Biochemist: How does a binder grip a surface that sets acidic side chains beside greasy ones? This site, on a DUF1801 domain-containing protein from Burkholderiales, poses that problem for a nanobody, numbered here sequentially.

The target is: MPATYAAIKRAVIDVVDDFASKDDVVDNYKPSGGKLYDAKTKLITLYINDPVLAMMPIRFNKALRKVAGSGWKNVGSLDLMKKKTIGDLIKLACSAAKVTVSAGEPT

The starting nanobody is: QVQLVESGGGLVQPGRSLRLSCAASGYTVSRYPMAWYRQAPGKQRELVASIMKSGFTTYADSVKGRFTISRDNGKNTVYLQMNSLKPEDTAVYYCNVGFTGYWGQGTQVTVSS

Predicted starting complex, target first:
């Protein structure tokens, strides 16, 4: 199946929720805004700082491989560290999956 | 308000094992990431092990293969099993909710030859 922005976004949000110190990130996310969380949400407000990002690759790659298909390129700690927002992680995942982000797809 | 109580520390010889416990109240441990940190005298606190909401675990390189984090949702408790202890593991160990940086009193682990 071809990878889509929607499937990648959902997988990224699932991983973010798994590491977040906030309840229900999945249910309270809307990428264009209008809910508690969106693509501009800073990871540090979820208590996901650089050391936490450095520990994320195995979980991140596992989740993204399932939706990105044969084009997925594993990311490492250095790729994830210094990312600031949920949108930055979505953008990284789209790039690693070779999915072009369209103008209506927030990152 | 979350309250976390660490226990199980002590003085042990190198090569021995200890099991640390973190009992939580006012908080459901399976609904947030849980983590163990440690701080040795004169050093910064460091993340040792974590368990995510999904059950996915992470470990610092210095403890991989020797330490195991786990949780018992029925007892609302998180554990750190520490095997093959080394003098370098000597520290105060702290249980923490979601990498938040809020600390309790911790439990002292001393590994002395």
């Amino acid at each position: 199946m071809p990878a889509t922005y929607a499937a990648i976004k959902r997988a990224v949000i699932d991983v973010v929720d798994d590491f977040a110190s906030k309840d229900d990130v999945v249910d309270n996310y809307k990428p264009s805004g209008g809910k508690l969380y969106d693509a501009k949400t800073k990871l540090i407000t979820l208590y996901i700082n650089d050391p936490v990002l450095a520990m994320m690759p195995i979980r991140f790659n596992k989740a993204l491989r399932k939706v990105a298909g044969s084009g997925w390129k594993n990311v490492g700690s250095l790729d994830l560290m210094k990312k600031k927002t949920i949108g930055d992680l979505i953008k990284l995942a789209c790039s690693a999956a070779k999915v072009t982000v369209s103008a209506g797809e927030p990152t | 308000q979350v309250q976390l109580v660490e226990s199980g520390g002590g003085l042990v010889q190198p090569g021995r094992s200890l099991r640390l416990s973190c009992a939580a109240s006012g908080y459901t441990v399976s609904r947030y990431p849980m983590a163990w940190y440690r701080q040795a005298p004169g050093k910064q606190r460091e993340l040792v092990a974590s368990i995510m909401k999904s059950g996915f675990t992470t470990y610092a390189d210095s403890v991989k293969g020797r330490f195991t984090i786990s949780r018992d949702n029925g007892k609302n408790t998180v554990y750190l099993q520490m095997n093959s202890l080394k003098p370098e593991d000597t520290a105060v160990y702290y249980c923490n909710v979601g990498f938040t940086g809020y600390w309790g009193q911790g439990t002292q682990v001393t590994v002395s030859s």

Structural biologist: Burying a carboxylate calls for a polar partner, while greasy patches call for a close fit. All structures and binding effects here are computed, not observed.

Biochemist: Binder V29 makes no steady contact, while M52 in CDR2 rests on target D18 and F19. Does V29I+M52Y reduce binding?

Structural biologist: Yes, predicted binding falls. No reliable pose emerges, so neither substitution can be singled out.

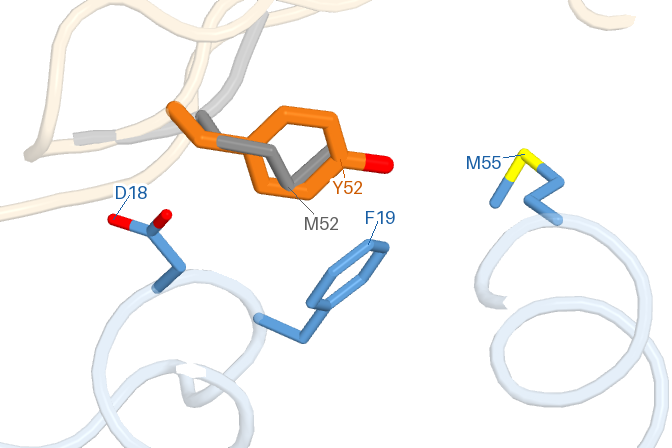
M52Y beside target D18, F19 and M55, with the old side chain gray, the new one orange and target residues blue. Throughout, dashed lines are the polar contacts of just the one model drawn; only those that persist from model to model count as bonds in the text.

Biochemist: Binder K53 forms a salt bridge with target D17 and hydrogen-bonds to the backbone of D17, A20 and K22; T58 touches target M55. Is binding gained or reduced with M52F+K53H+T58V?

Structural biologist: Reduced, in the prediction, with the pose uncertain. Histidine, shorter and mostly neutral, probably cannot reproduce the lysine's network.

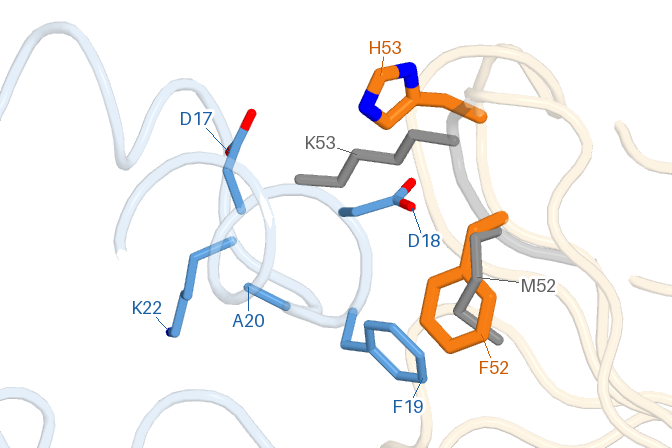
K53H and M52F, overlaid on the earlier pose, near target D17, D18, F19, A20 and K22.

Biochemist: Binder F56 lies against target I58 and R59, and T100 in CDR3 against target Y47. Does F56D+T100I improve on the affinity of the reference, our best design so far?

Structural biologist: No, predicted affinity is far poorer, and the placement is unclear. Trading a ring for a carboxylate on this acidic face may be costly.

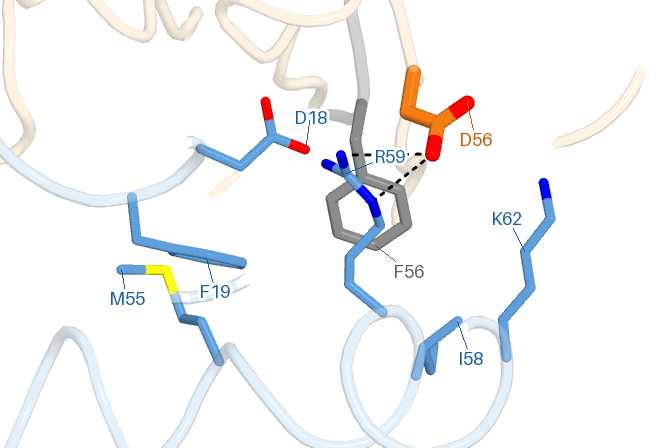
F56D near target F19, I58 and R59.

Biochemist: Binder Y32 in CDR1 touches target S21, and S54 hydrogen-bonds to target D18 through backbone and side chain. Is Y32R+S54V favourable?

Structural biologist: It is predicted to be strongly unfavourable. There is no dependable pose, but valine lacks the hydroxyl that suits a carboxylate.

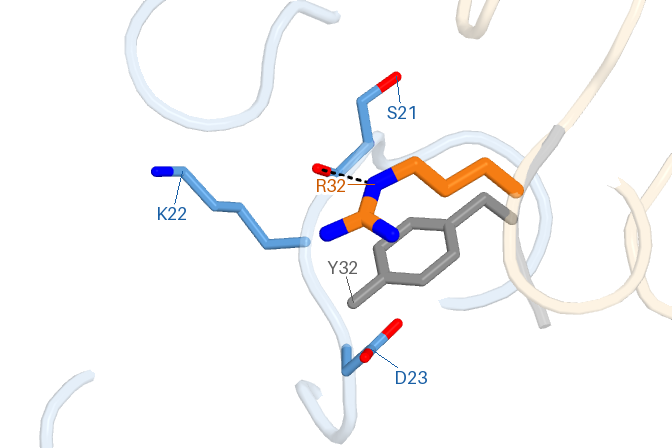
Y32R near target S21, K22 and D23.

Biochemist: In binder CDR3, V97 has no lasting contact and F99 meets target V52. Say what K53N+V97N+F99V does to the interaction.

Structural biologist: It loosens the modelled interaction greatly, leaving the docking unresolved. Losing the lysine's charge is one plausible cause.

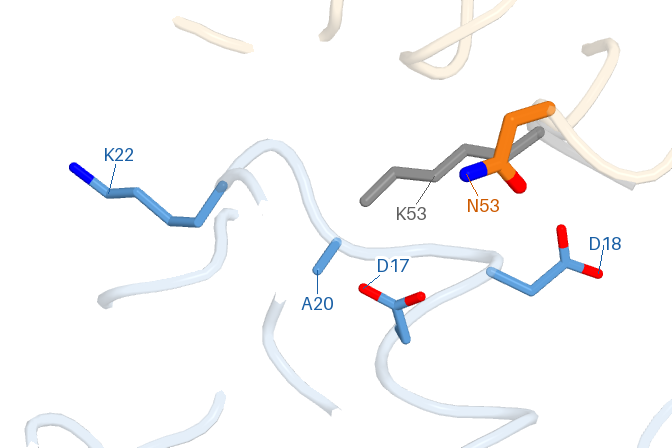
K53N, overlaid on the earlier pose, near target D17, D18, A20 and K22.

Biochemist: Binder R31 pairs with target D23, and G98's backbone hydrogen-bonds to target S21. Is it correct that R31I+G98R outperforms the reference?

Structural biologist: Incorrect; it is predicted to underperform badly, without a settled pose. Isoleucine cannot keep the salt bridge, and an arginine at 98 apparently doesn't compensate.

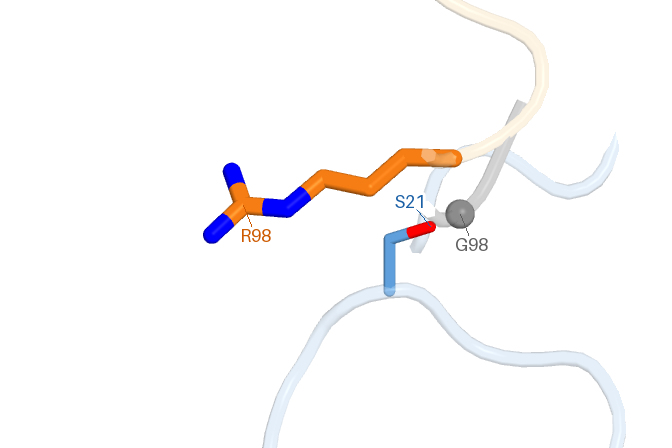
G98R beside target S21.

Biochemist: Binder M52 and G98 contact target D18, F19 and S21. Does M52Y+G98Q reduce binding?

Structural biologist: Yes, computed binding drops. Yet both positions keep their partners, Q98 adds target V52, and binder P33 reaches target S21. These contacts don't explain the loss.

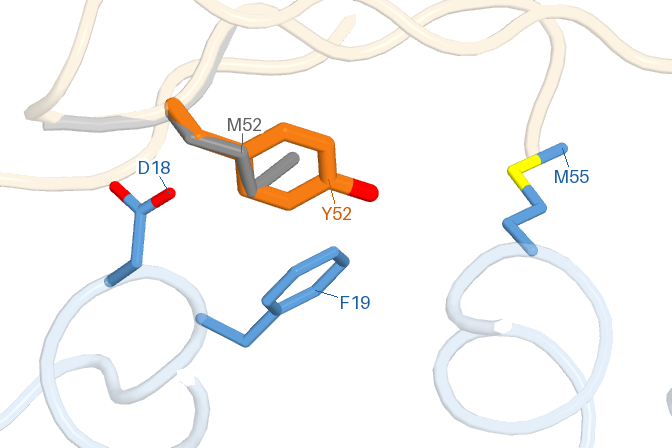
M52Y against target D18, F19 and M55.

Biochemist: Binder P33 sits on target F19 and A20, near the contacts of binder M52 and K53. Is binding gained or reduced with P33G+M52K+K53N?

Structural biologist: Greatly reduced, as modelled, and no convincing pose remains. Glycine removes packing surface, and a lysine at 52 probably cannot stand in for the one at 53.

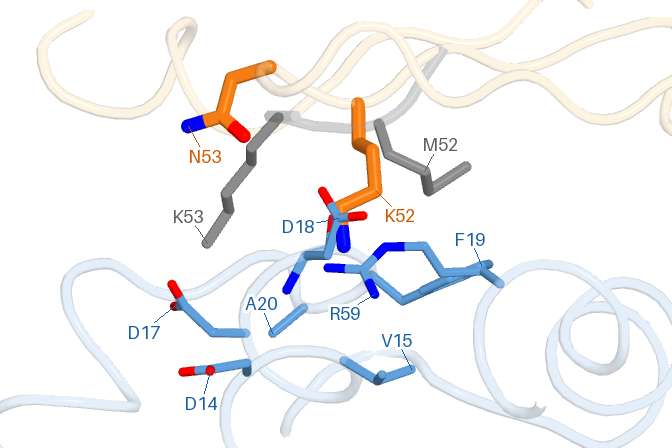
K53N and M52K, overlaid on the earlier pose, near target D17, D18, F19 and A20.

Biochemist: Binder T58 and T100 touch target M55 and Y47, respectively. Does T58A+T100A give better affinity than the reference?

Structural biologist: No, predicted affinity is about equal. Each alanine keeps its partner, suggesting neither hydroxyl is needed. We keep the starting design.

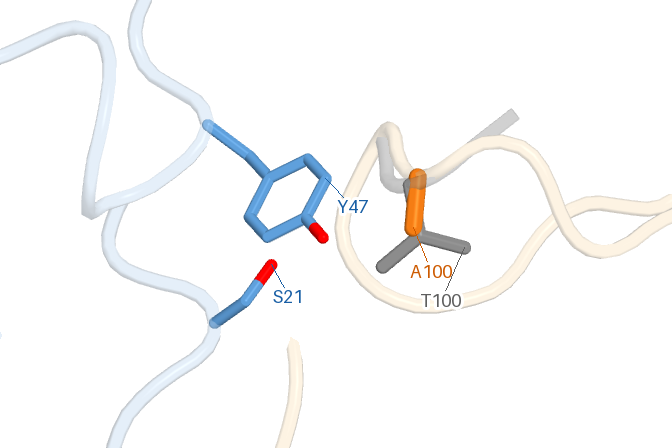
T100A near target S21 and Y47.

Biochemist: Binder Y32, S54 and T100 meet target S21, D18 and Y47, in that order. Is Y32R+S54K+T100N favourable?

Structural biologist: Unfavourable, by prediction, with no trustworthy pose. Simply adding positive charge near the target's aspartates seems insufficient.

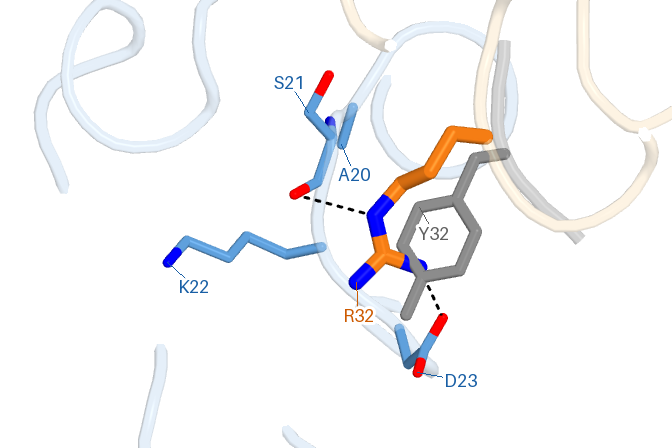
Y32R near target A20, S21, K22 and D23.

Biochemist: Binder G98, F99 and T100 line up with target S21, V52 and Y47. Say what G98L+F99V+T100S does to the interaction.

Structural biologist: It tightens the predicted interaction, and this mutant becomes the reference. L98 gives up the S21 hydrogen bond but nestles against target V52 and M55. V99 takes over target Y47, S100 loses steady contact, and binder P33 gains target S21. Better coverage of the greasy patch is the likely reason, though credit belongs to the trio.

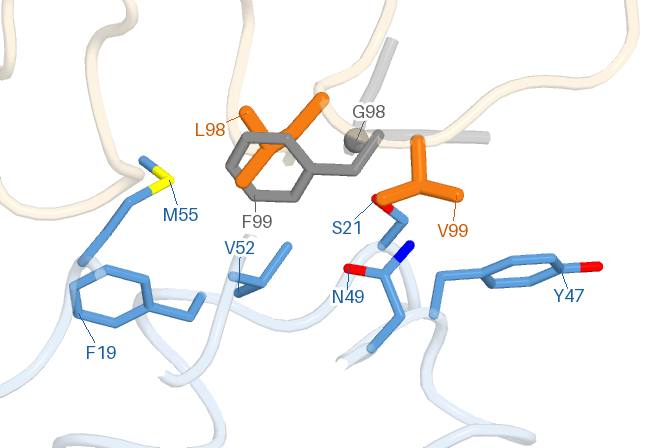
F99V and G98L among target Y47, V52 and M55.

Biochemist: Binder L98 now covers target V52 and M55, while M52 still meets target D18 and F19. Is it correct that M52Y+L98G outperforms the reference?

Structural biologist: Incorrect; it falls far short in the prediction, and its pose is doubtful. Glycine strips away the leucine's packing, and every M52Y mutant so far has lost ground.

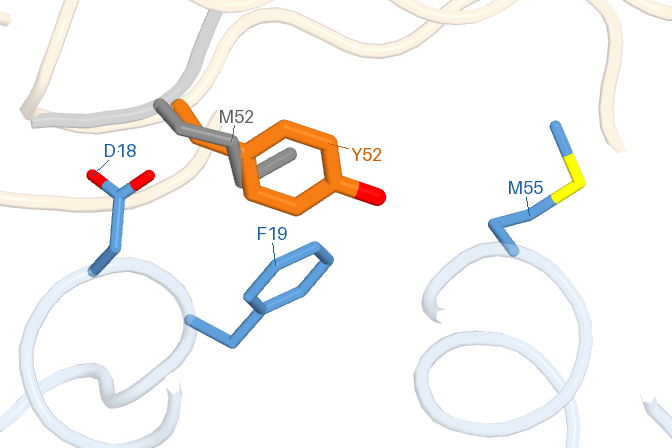
M52Y near target D18, F19 and M55.

Biochemist: Binder S54 bonds to target D18, and V99 leans on target Y47. Does S54M+V99D reduce binding?

Structural biologist: Yes, predicted binding falls sharply, with no clear docking. Methionine lacks the hydroxyl, and aspartate probably suits a partly greasy patch poorly.

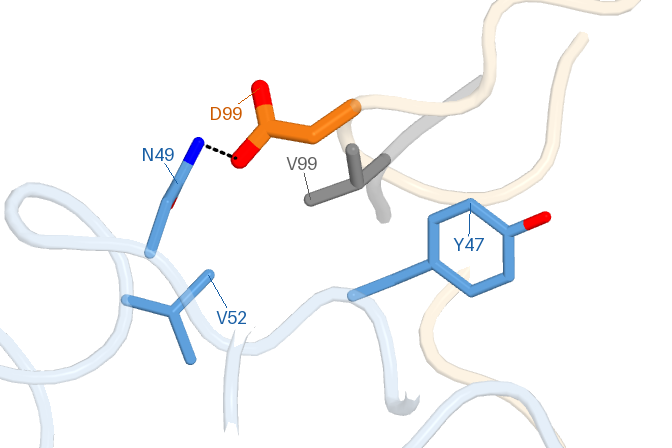
V99D near target Y47, N49 and V52.

Biochemist: Binder L98 and V99 together cover target V52, M55 and Y47. Is binding gained or reduced with L98W+V99I?

Structural biologist: Reduced, according to the prediction. W98 touches all three and hydrogen-bonds to target F19's backbone, I99 keeps Y47, and binder Y32 bonds to target D23. However, binder P33 loses target S21 and F56 loses target F19. The extra bulk may shift the neighbouring loops.

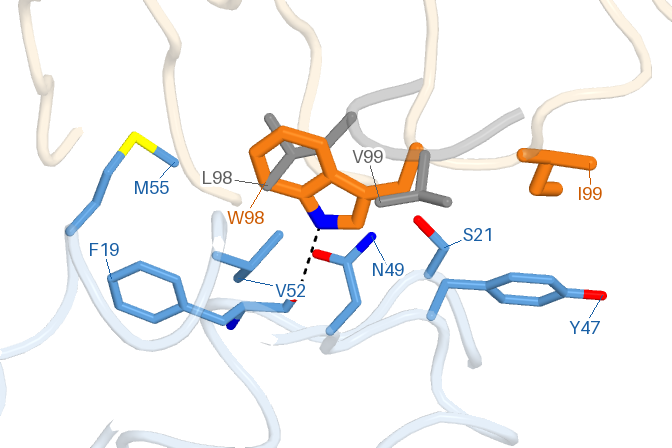
L98W and V99I among target F19, Y47, V52 and M55.

Biochemist: Binder T58 touches target M55, while G101 in CDR3 has no regular partner. Does T58V+G101N give better affinity than the reference?

Structural biologist: Yes, better predicted affinity, so both substitutions carry forward. V58 stays on M55, N101 makes no steady contact, and binder P33 loses target S21. Swapping a hydroxyl for a methyl may suit the methionine, but N101 could contribute indirectly.

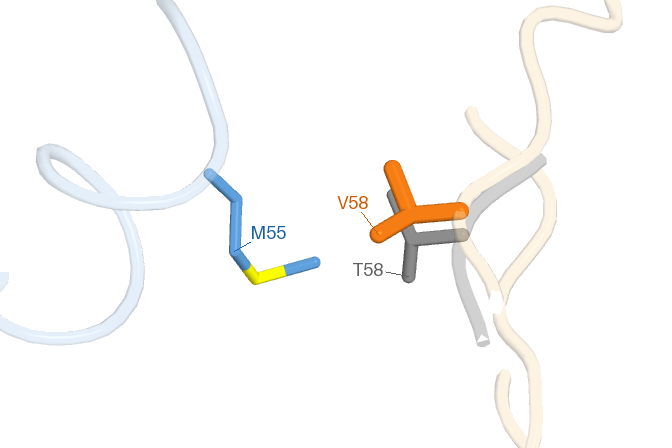
T58V against target M55.

Biochemist: Binder Y32 rests on target S21, and S54 holds target D18 by backbone and side chain. Is Y32H+S54A favourable?

Structural biologist: Strongly unfavourable, as computed. H32 only grazes S21, and A54 keeps just the backbone bond. Binder K53 stops packing against target D17, although R31 gains packing on target D23 and P33 on target F19 and S21. The missing serine hydroxyl and the smaller ring could each be responsible.

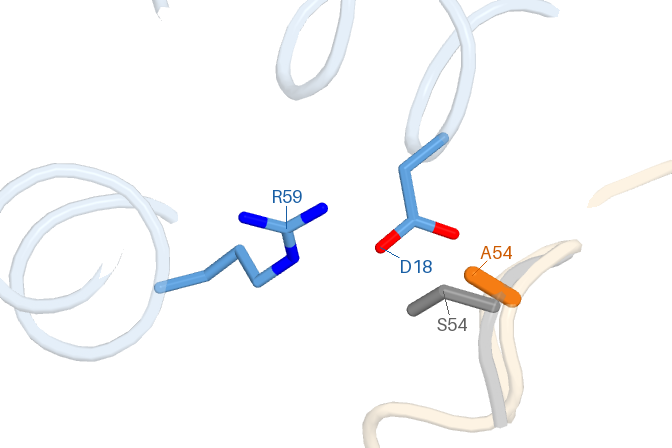
S54A near target D18 and R59.

Biochemist: Which design comes out best overall?

Structural biologist: The one carrying T58V+G98L+F99V+T100S+G101N. It is predicted to bind far better than the start, with moderate confidence in its interface.

Its sequence is: QVQLVESGGGLVQPGRSLRLSCAASGYTVSRYPMAWYRQAPGKQRELVASIMKSGFTVYADSVKGRFTISRDNGKNTVYLQMNSLKPEDTAVYYCNVLVSNYWGQGTQVTVSS

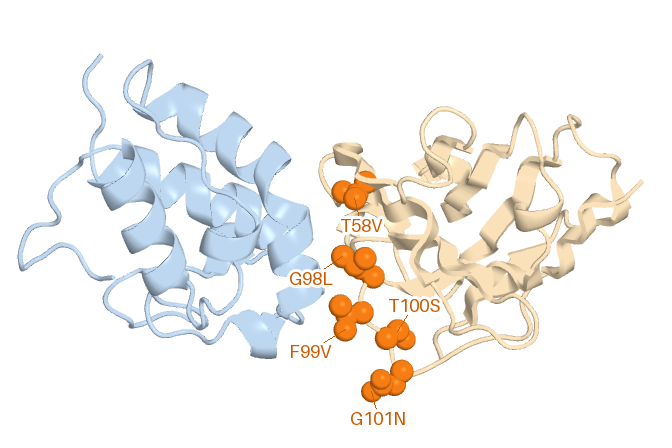
The final complex, with the target pale blue, the binder pale orange and side chains differing from the start as orange spheres.

Biochemist: What does this target want from a binder?

Structural biologist: The predictions favour precisely placed polar partners for its acidic stretch: binder K53 for target D17 and the nearby backbone, S54's small hydroxyl for D18, and R31 for D23. Around these, they favour keeping binder Y32 on target S21, P33 on A20, flexible M52 on D18 and F19, and aromatic F56 on F19, I58 and R59.

For the greasy patch they favour medium-sized aliphatic side chains: binder L98 on target V52 and M55, V99 on Y47, and V58 with framework L47 on M55. Binder position 100 seems tolerant of small residues.

They argue against replacing binder K53 or S54, and against rings at 52, aspartate at 56 or 99, and arginine or tryptophan at 98. Since substitutions always come in groups here, each single-position preference remains an inference.